Antibody Fv designs against a Bacillales NUDIX domain-containing protein

Target sequence: MFIVNTEAAIFRDGKYLIIKRGEKEAHAGGELSLVGGKVEIEGDSTDVLENTIIREVKEEVGLSIIGKPRYIQSTNFVTDNGFHVVNVIFLCEEVEGDAYAASADEVNGVYWLTPEEVYMHAKAPDYLKDSVERAEALRTER

Starting Fv: VH: QITLKESGPTLVKPTQTLTLTCTFSGFSFSTSGLDISWIRQPPGKALEWLALIWSDDGKANNPSLKSRLTVTKDTSKNQVVLTMTNMDPVDTATYYCARGSYEIPFDYWGQGTLVTVSS VL: DIQMTQSPSSLSTSVGDRVTITCRASQGIEGDLAWYQQKPGKAPKLLIYEASTLQSGVASRFSGSGSGTDFTFTISSLQPEDVATYFCQQDLYYPLTFGQGTKLEIK

Predicted structure:
């Protein structure tokens, strides 16, 4: 049985929105990540991943996603607690509002970082750097 | 009780390759969010971070040493290994391994091993 | 690379005195600064992380403050066992970098 998680690589004005995870997010405290959350039972039978991203982005950082998210990749991993997760990552280039830590329990910090700043960041796990690299490739494809 | 210990040669000739092993105990290196770093200190000088490896196999190195450094791990043996090529007398230093995490940097250190590079 | 500059490079003072050491980063590192104590022939010991959080088991006379580029380390009342070299270190961006150290002595 898999948990389905989804994340948004939000790009605006040359930068990606990156958050610092709060202690209640058990994966690893203090690391940087994309905004996202688990798919839950909602009664909606279509666009489940996209709807989850729209909801989680609004709840966590207060942004409204305007345009259609574009699929970047899916990955899978096993948590320290043994849960199997499928993570689906989308590129979001059209958003409205100003980002802030709207869910103080889940988000300890909000940052707009260039791709270069993410790649050099000591708090950015390799999978975050890979997600941004792939988002850049999709955003700039020819 | 968390411990780390460096082992390897204490005398190396110029141009040789140095291989150091960090053996640790008291924690599992399969726990996400942990790293083992290598840090050196020339006699009487500042500490210099060399490289690290995360428990998920993520790696980083000091670009000033370019491709001289390789870090690998063997979680079944509780070991992390540093390989440093083309040693020079300026590389004479005490070499430490240390554990860190995203939130708490180098909270446990090995005792260090002095490596002398001379003819 | 982010350079970390400590001041002073050495300090000699009396038991019971308040000791202040500063560390300046060449660019903003937010609060991602650590302080270490190193005694001769020993590995460094972590005292403070995230600028102001005291590591477990470290005496309360040690404290840290600051954010951005300017950081301060304080010993409220110097004890004989505090004779050591003290280093700051940033852990926000690779390569991780240390200050050059401040040698603390008792006169």
């Amino acid at each position: 049985m898999f948990i389905v998680n989804t994340e948004a690589a939000i790009f605006r004005d040359g930068k990606y929105l990156i958050i610092k995870r709060g202690e209640k997010e058990a994966h690893a405290g203090g690391e940087l990540s994309l905004v996202g959350g688990k798919v839950e039972i909602e009664g909606d039978s279509t666009d489940v991943l996209e709807n989850t991203i729209i909801r989680e982005v609004k709840e966590e950082v207060g942004l409204s996603i305007i345009g259609k998210p574009r699929y970047i990749q899916s990955t899978n991993f096993v948590t320290d607690n043994g849960f199997h997760v499928v993570n689906v990552i989308f590129l979001c280039e059209e958003v409205e509002g100003d980002a802030y830590a709207a869910s103080a329990d889940e988000v300890n910090g909000v940052y707009w970082l260039t791709p270069e700043e993410v790649y050099m960041h000591a708090k950015a796990p390799d999978y975050l750097k890979d997600s941004v690299e792939r988002a850049e490739a999709l955003r700039t494809e020819r | 009780q968390i411990t780390l210990k460096e082992s390897g040669p204490t005398l190396v000739k110029p141009t040789q390759t140095l291989t150091l092993t960090c053996t640790f105990s008291g924690f599992s290196f399969s726990t996400s969010g942990l790293d083992i770093s290598w840090i050196r200190q020339p006699p009487g000088k500042a500490l210099e971070w060399l490289a690290l490896i995360w428990s998920d196999d993520g790696k980083a190195n000091n670009p000033s040493l370019k491709s001289r450094l390789t870090v690998t791990k063997d979680t079944s043996k509780n070991q992390v290994v540093l390989t440093m090529t083309n040693m020079d007398p300026v590389d004479t230093a005490t070499y430490y391994c240390a554990r860190g995490s995203y939130e708490i940097p180098f909270d446990y250190w090995g005792q260090g091993t002095l490596v002398t590079v001379s003819s | 690379d982010i350079q970390m500059t400590q001041s002073p490079s050495s300090l000699s003072t009396s038991v019971g005195d308040r000791v202040t050491i500063t560390c300046r980063a060449s660019q903003g590192i937010e609060g991602d600064l650590a302080w270490y104590q190193q005694k001769p022939g020993k590995a460094p010991k972590l005292l403070i992380y995230e600028a102001s959080t005291l590591q477990s088991g470290v005496a309360s006379r040690f404290s840290g403050s600051g954010s951005g580029t300017d950081f301060t380390f304080t010993i409220s009342s110097l004890q004989p066992e505090d004779v050591a070299t003290y280093f700051c270190q940033q852990d926000l961006y690779y390569p991780l970098t240390f200050g050059q150290g401040t040698k603390l002595e008792i006169k």

The site centred on target Met120 to Pro125, the end of a helix and the following loop. Light-chain CDR-L3 ran along this stretch, while heavy-chain CDR-H3 lay across target Glu31, Lys123 and Pro125. Numbering is sequential along each chain, rather than by an antibody scheme. All structures and effects on binding here were predicted by computer, not measured at the bench. Each design was compared with the best so far, called the reference, initially the starting Fv.

The first design was heavy-chain Trp54→Val + light-chain Tyr93→His. The CDR-H2 tryptophan had grazed target Ala122, and the CDR-L3 tyrosine had rested against target Met120 and His121. It ranked far lower. No reliable binding pose emerged, so lost aromatic surface was only a possible cause, and neither substitution could be singled out.

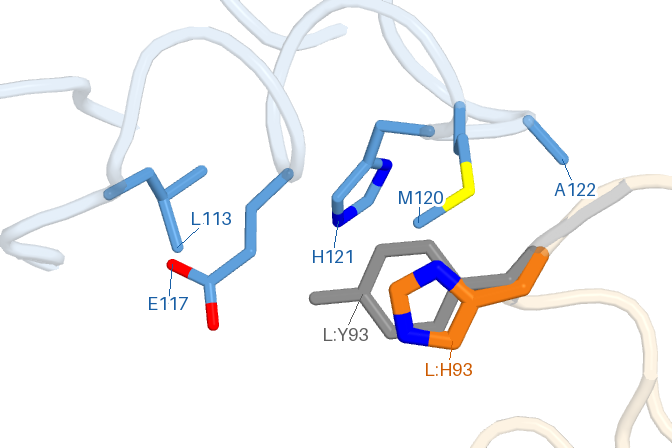
Light-chain Tyr93→His laid onto the earlier pose near target Met120 and His121, with the old side chain gray, the new one orange and target residues blue. Throughout, dashed lines are the polar contacts of just the one model drawn; the discussion ignores those that don't recur across predictions.

Light-chain Asp91→Asn neutralized a CDR-L3 residue that held target Lys123 through a salt bridge and a backbone hydrogen bond. Predicted binding was essentially unchanged, and the reference stayed. The asparagine only brushed target Ala122 and Lys123, but light-chain Glu50 formed a salt bridge with the lysine, perhaps compensating.

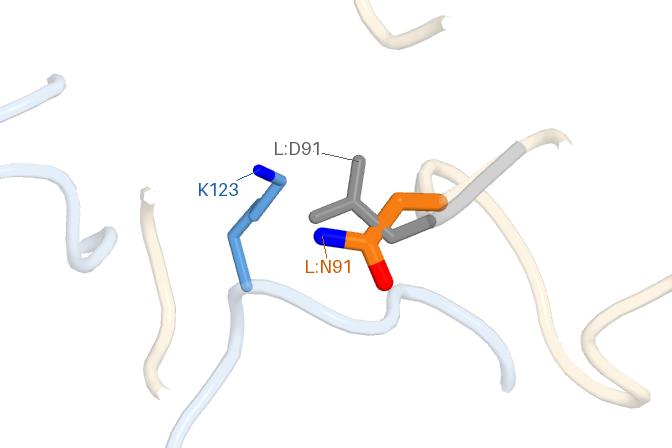
Light-chain Asp91→Asn beside target Lys123.

Next came heavy-chain Gly58→Tyr + light-chain Leu92→Tyr. The CDR-H2 glycine had scarcely reached target Asp126, while the CDR-L3 leucine lay against target His121 and hydrogen-bonded backbone to backbone with target Ala122. The pair came out ahead in the prediction and became the reference. Heavy-chain Tyr58 contacted target Asp126 and hydrogen-bonded to target Lys129, and light-chain Tyr92 added a backbone hydrogen bond to target His121. The larger rings plausibly covered more surface, though their shares could not be separated.

Nearby, light-chain Glu30 met target Tyr111, and light-chain Asp32 moved its salt bridge from target Lys123 to Lys20 while settling against the former. Light-chain Asp91 lost its backbone hydrogen bond.

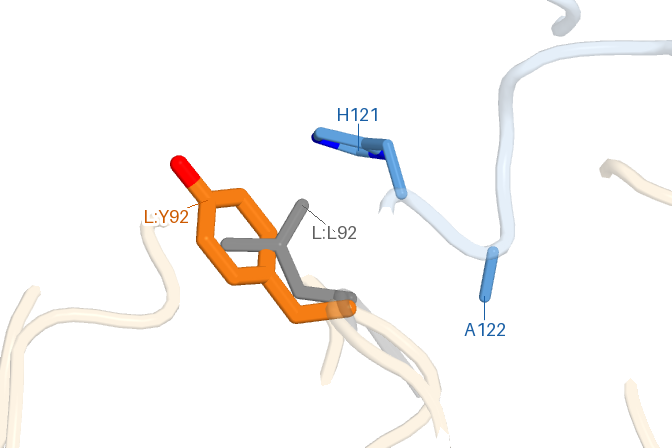
Light-chain Leu92→Tyr with target His121 and Ala122.

Heavy-chain Tyr58→Asn + Tyr102→Phe replaced the tyrosine at target Asp126 and Lys129, and the CDR-H3 tyrosine covering target Glu31, Lys123 and Pro125. This was predicted to weaken binding greatly. The asparagine touched and hydrogen-bonded to target Asp126 but missed Lys129, while the phenylalanine kept its predecessor's contacts. Losing the ring at 58, the hydroxyl at 102, or both could have been responsible.

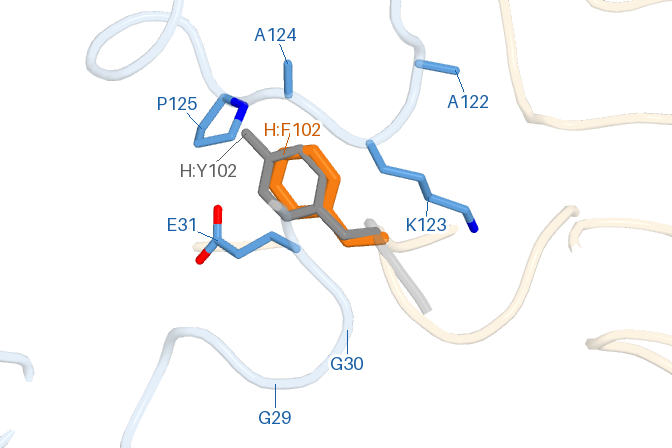
Heavy-chain Tyr102→Phe among target Glu31, Lys123 and Pro125.

Heavy-chain Glu103→Arg reversed the charge of a CDR-H3 residue lying close to target Glu23. The design ranked higher and was carried forward. The arginine lay against that glutamate and formed a salt bridge with it, probably turning repulsion into attraction.

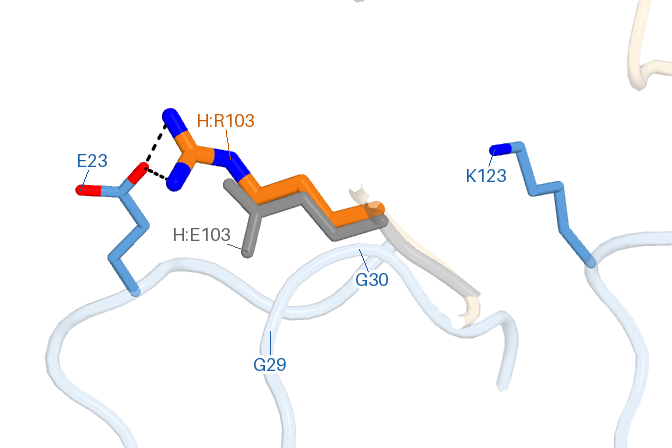
Heavy-chain Glu103→Arg near target Glu23, Gly29 and Gly30.

Heavy-chain Arg103→Ser exchanged this partner of target Glu23 for a small, neutral residue. It came out behind in the prediction. Serine merely skimmed target Gly29, Gly30 and Lys123, and heavy-chain Ser32 lost a backbone hydrogen bond to target Asp80. The salt bridge thus seemed to contribute something beyond relief from repulsion.

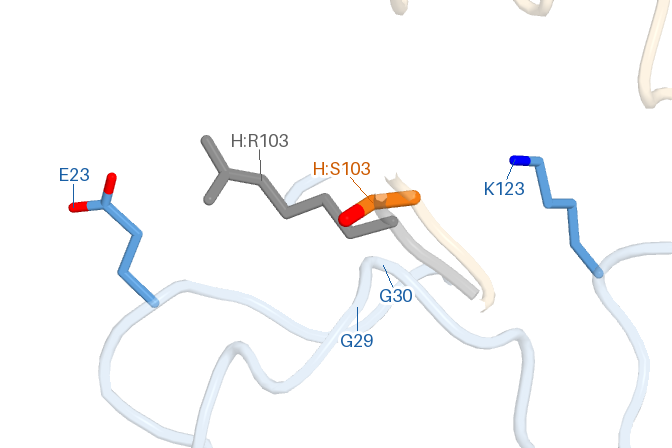
Heavy-chain Arg103→Ser near target Glu23, Gly29 and Gly30.

Light-chain Tyr94→Leu altered a CDR-L3 residue that leaned on target Ala122 and hydrogen-bonded through its backbone to that of target Met120. The design ranked lower. Both interactions survived, leaving the drop unexplained by the contacts.

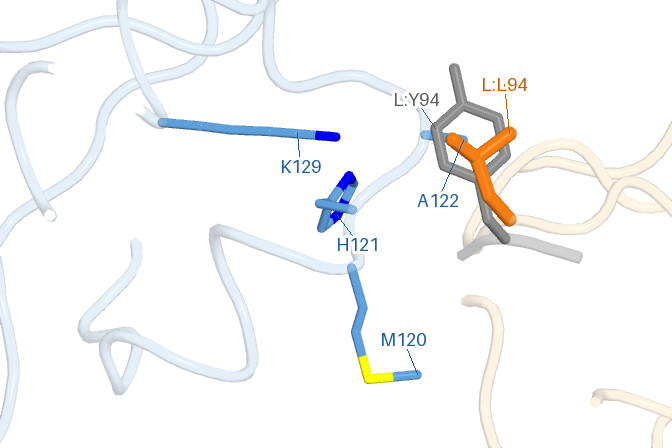
Light-chain Tyr94→Leu with target Met120, Ala122 and Lys129.

Light-chain Tyr94→Ile replaced the same tyrosine at target Met120 and Ala122. Predicted binding weakened sharply. The local contacts again persisted, although heavy-chain Ser32 lost its hydrogen bond to target Asp80. Both aliphatic replacements may have fitted less well than a flat ring, with isoleucine's branch near the backbone adding strain.

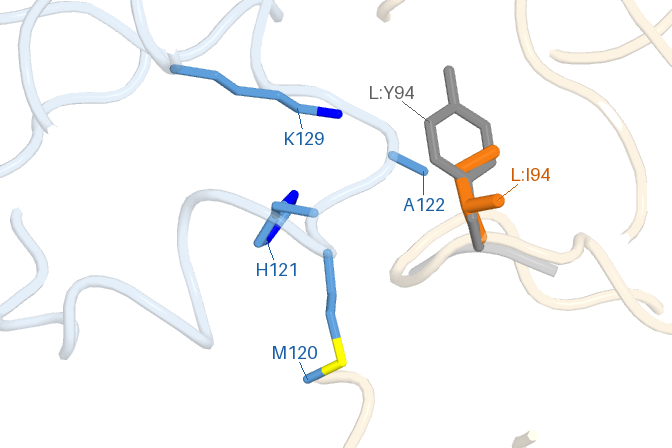
Light-chain Tyr94→Ile with target Met120, Ala122 and Lys129.

Heavy-chain Tyr102→Trp + Arg103→Tyr changed both the ring over target Glu31, Lys123 and Pro125 and the charge paired with target Glu23. The design fell far behind in the prediction. The Fv could not be placed with confidence; crowding by tryptophan and removal of the positive charge were both possible reasons.

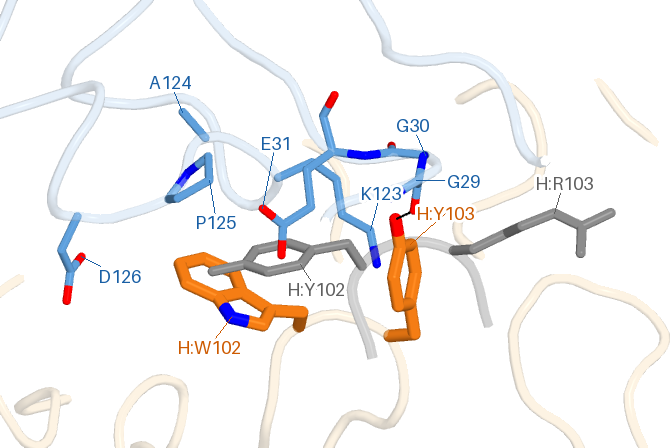
Heavy-chain Tyr102→Trp + Arg103→Tyr with target Glu31, Lys123 and Pro125.

Light-chain Tyr93→Phe removed the hydroxyl from the ring against target Met120 and His121. It was predicted to strengthen binding and became the reference. Phenylalanine kept those contacts and also reached target Glu117, although heavy-chain Ser32 lost a backbone hydrogen bond to target Asp80. A less polar ring may have settled better against this helix end.

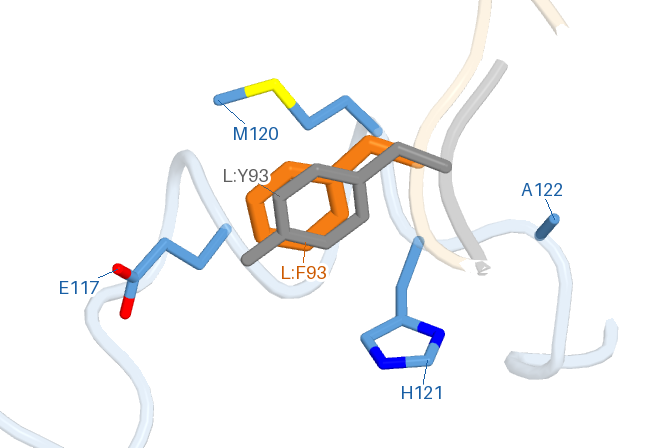
Light-chain Tyr93→Phe beside target Glu117, Met120 and His121.

Light-chain Phe93→Met put a flexible hydrophobic chain where the ring met target Glu117, Met120 and His121. This ranked lower. Methionine lost the histidine contact while keeping the others, suggesting that shape mattered as well as hydrophobicity.

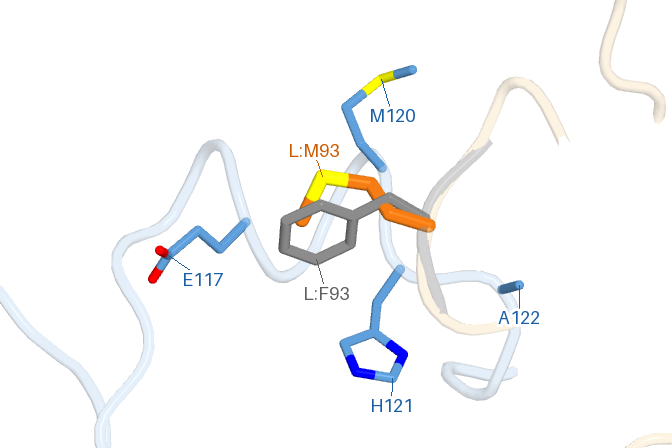
Light-chain Phe93→Met beside target Glu117, Met120 and His121.

Light-chain Tyr92→Leu + Phe93→Arg replaced neighbouring rings on target His121, the second also touching target Glu117 and Met120. The prediction put the design far behind. Leucine preserved the tyrosine's contacts, but arginine touched only the methionine. A charge may have suited this spot poorly, though its effect was not isolated.

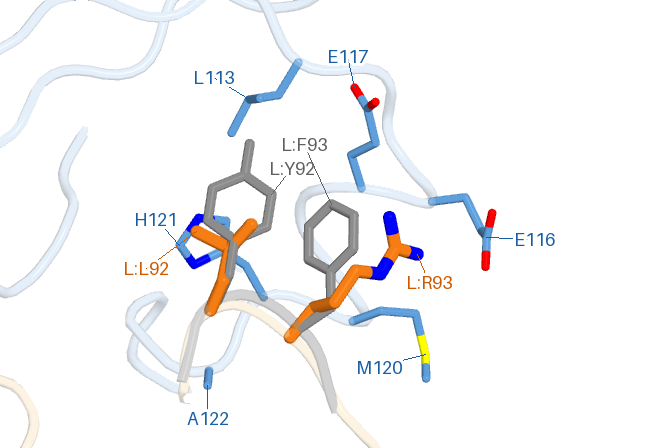
Light-chain Tyr92→Leu + Phe93→Arg near target Glu117, Met120, His121 and Ala122.

Heavy-chain Ser32→Asp + light-chain Phe93→His changed the CDR-H1 serine hydrogen-bonded to target Asp80 and the ring on target Glu117, Met120 and His121. Binding was predicted to weaken greatly. The new aspartate found no stable partner, possibly repelled by target Asp80, and the histidine missed target Glu117. Either loss could have contributed.

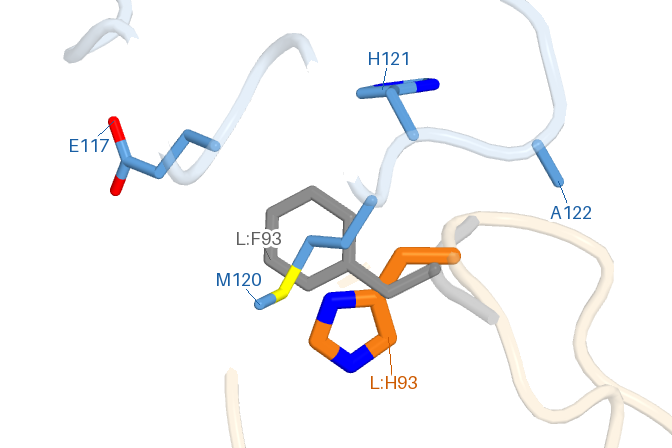
Light-chain Phe93→His beside target Glu117, Met120 and His121.

Heavy-chain Tyr58→Gly + light-chain Tyr92→Ile replaced one tyrosine lying on target Asp126 and Lys129 and another on target His121. The pair ranked lower. Glycine hardly reached the aspartate, whereas isoleucine retained the existing contacts, including the backbone hydrogen bonds. This pointed tentatively to the heavy-chain substitution, which was never tried alone.

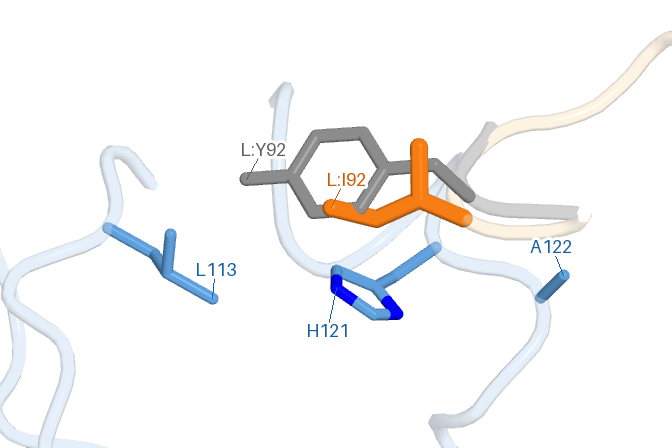
Light-chain Tyr92→Ile with target Leu113, His121 and Ala122.

Heavy-chain Tyr102→Ile changed the residue that covered target Glu31, Lys123 and Pro125 and made a backbone hydrogen bond with that lysine. It came out behind in the prediction. Those contacts remained, so they did not explain the result. Heavy-chain Trp54 gained contact with target Pro125 and heavy-chain Ser32 lost its hydrogen bond to target Asp80, perhaps because the Fv shifted around the smaller side chain.

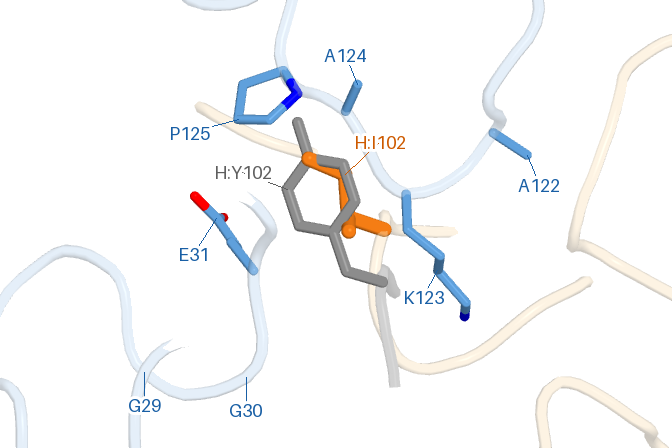
Heavy-chain Tyr102→Ile among target Glu31, Lys123 and Pro125.

The best design carried heavy-chain Gly58→Tyr + Glu103→Arg and light-chain Leu92→Tyr + Tyr93→Phe. It ranked far higher than the start, and its interface was predicted with confidence.

Final Fv: VH: QITLKESGPTLVKPTQTLTLTCTFSGFSFSTSGLDISWIRQPPGKALEWLALIWSDDYKANNPSLKSRLTVTKDTSKNQVVLTMTNMDPVDTATYYCARGSYRIPFDYWGQGTLVTVSS VL: DIQMTQSPSSLSTSVGDRVTITCRASQGIEGDLAWYQQKPGKAPKLLIYEASTLQSGVASRFSGSGSGTDFTFTISSLQPEDVATYFCQQDYFYPLTFGQGTKLEIK

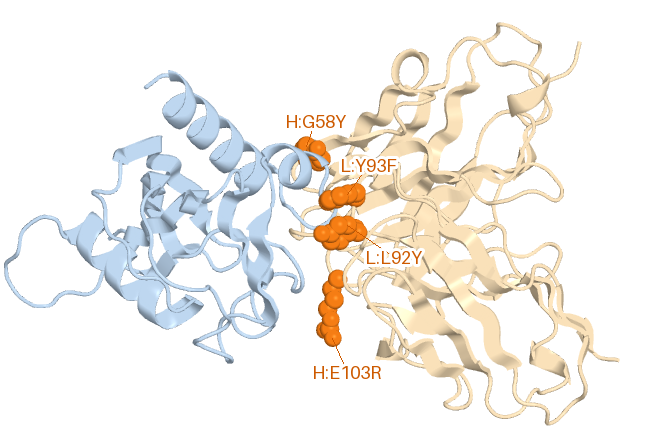
The final complex, with the target pale blue, the Fv pale orange and side chains that differ from the start as orange spheres.

Against this target, the predictions favored an aromatic run of light-chain Tyr92, Phe93 and Tyr94, with backbone hydrogen bonds to target Met120 through Ala122. Single substitutions supported phenylalanine over tyrosine or methionine at light-chain 93, and tyrosine over leucine or isoleucine at light-chain 94. On the heavy chain, they favored a long, positive side chain at 103 facing target Glu23, and tyrosine at 102 over target Glu31, Lys123 and Pro125. Heavy-chain Tyr58 and light-chain Tyr92 were supported only by combined changes, as was keeping the small, hydrogen-bonding heavy-chain Ser32. Light-chain 91 tolerated asparagine, with other acidic residues near target Lys123. The predictions argued against trading the central rings for aliphatic side chains, and against placing negative charge beside target Glu23 or, less certainly, target Asp80.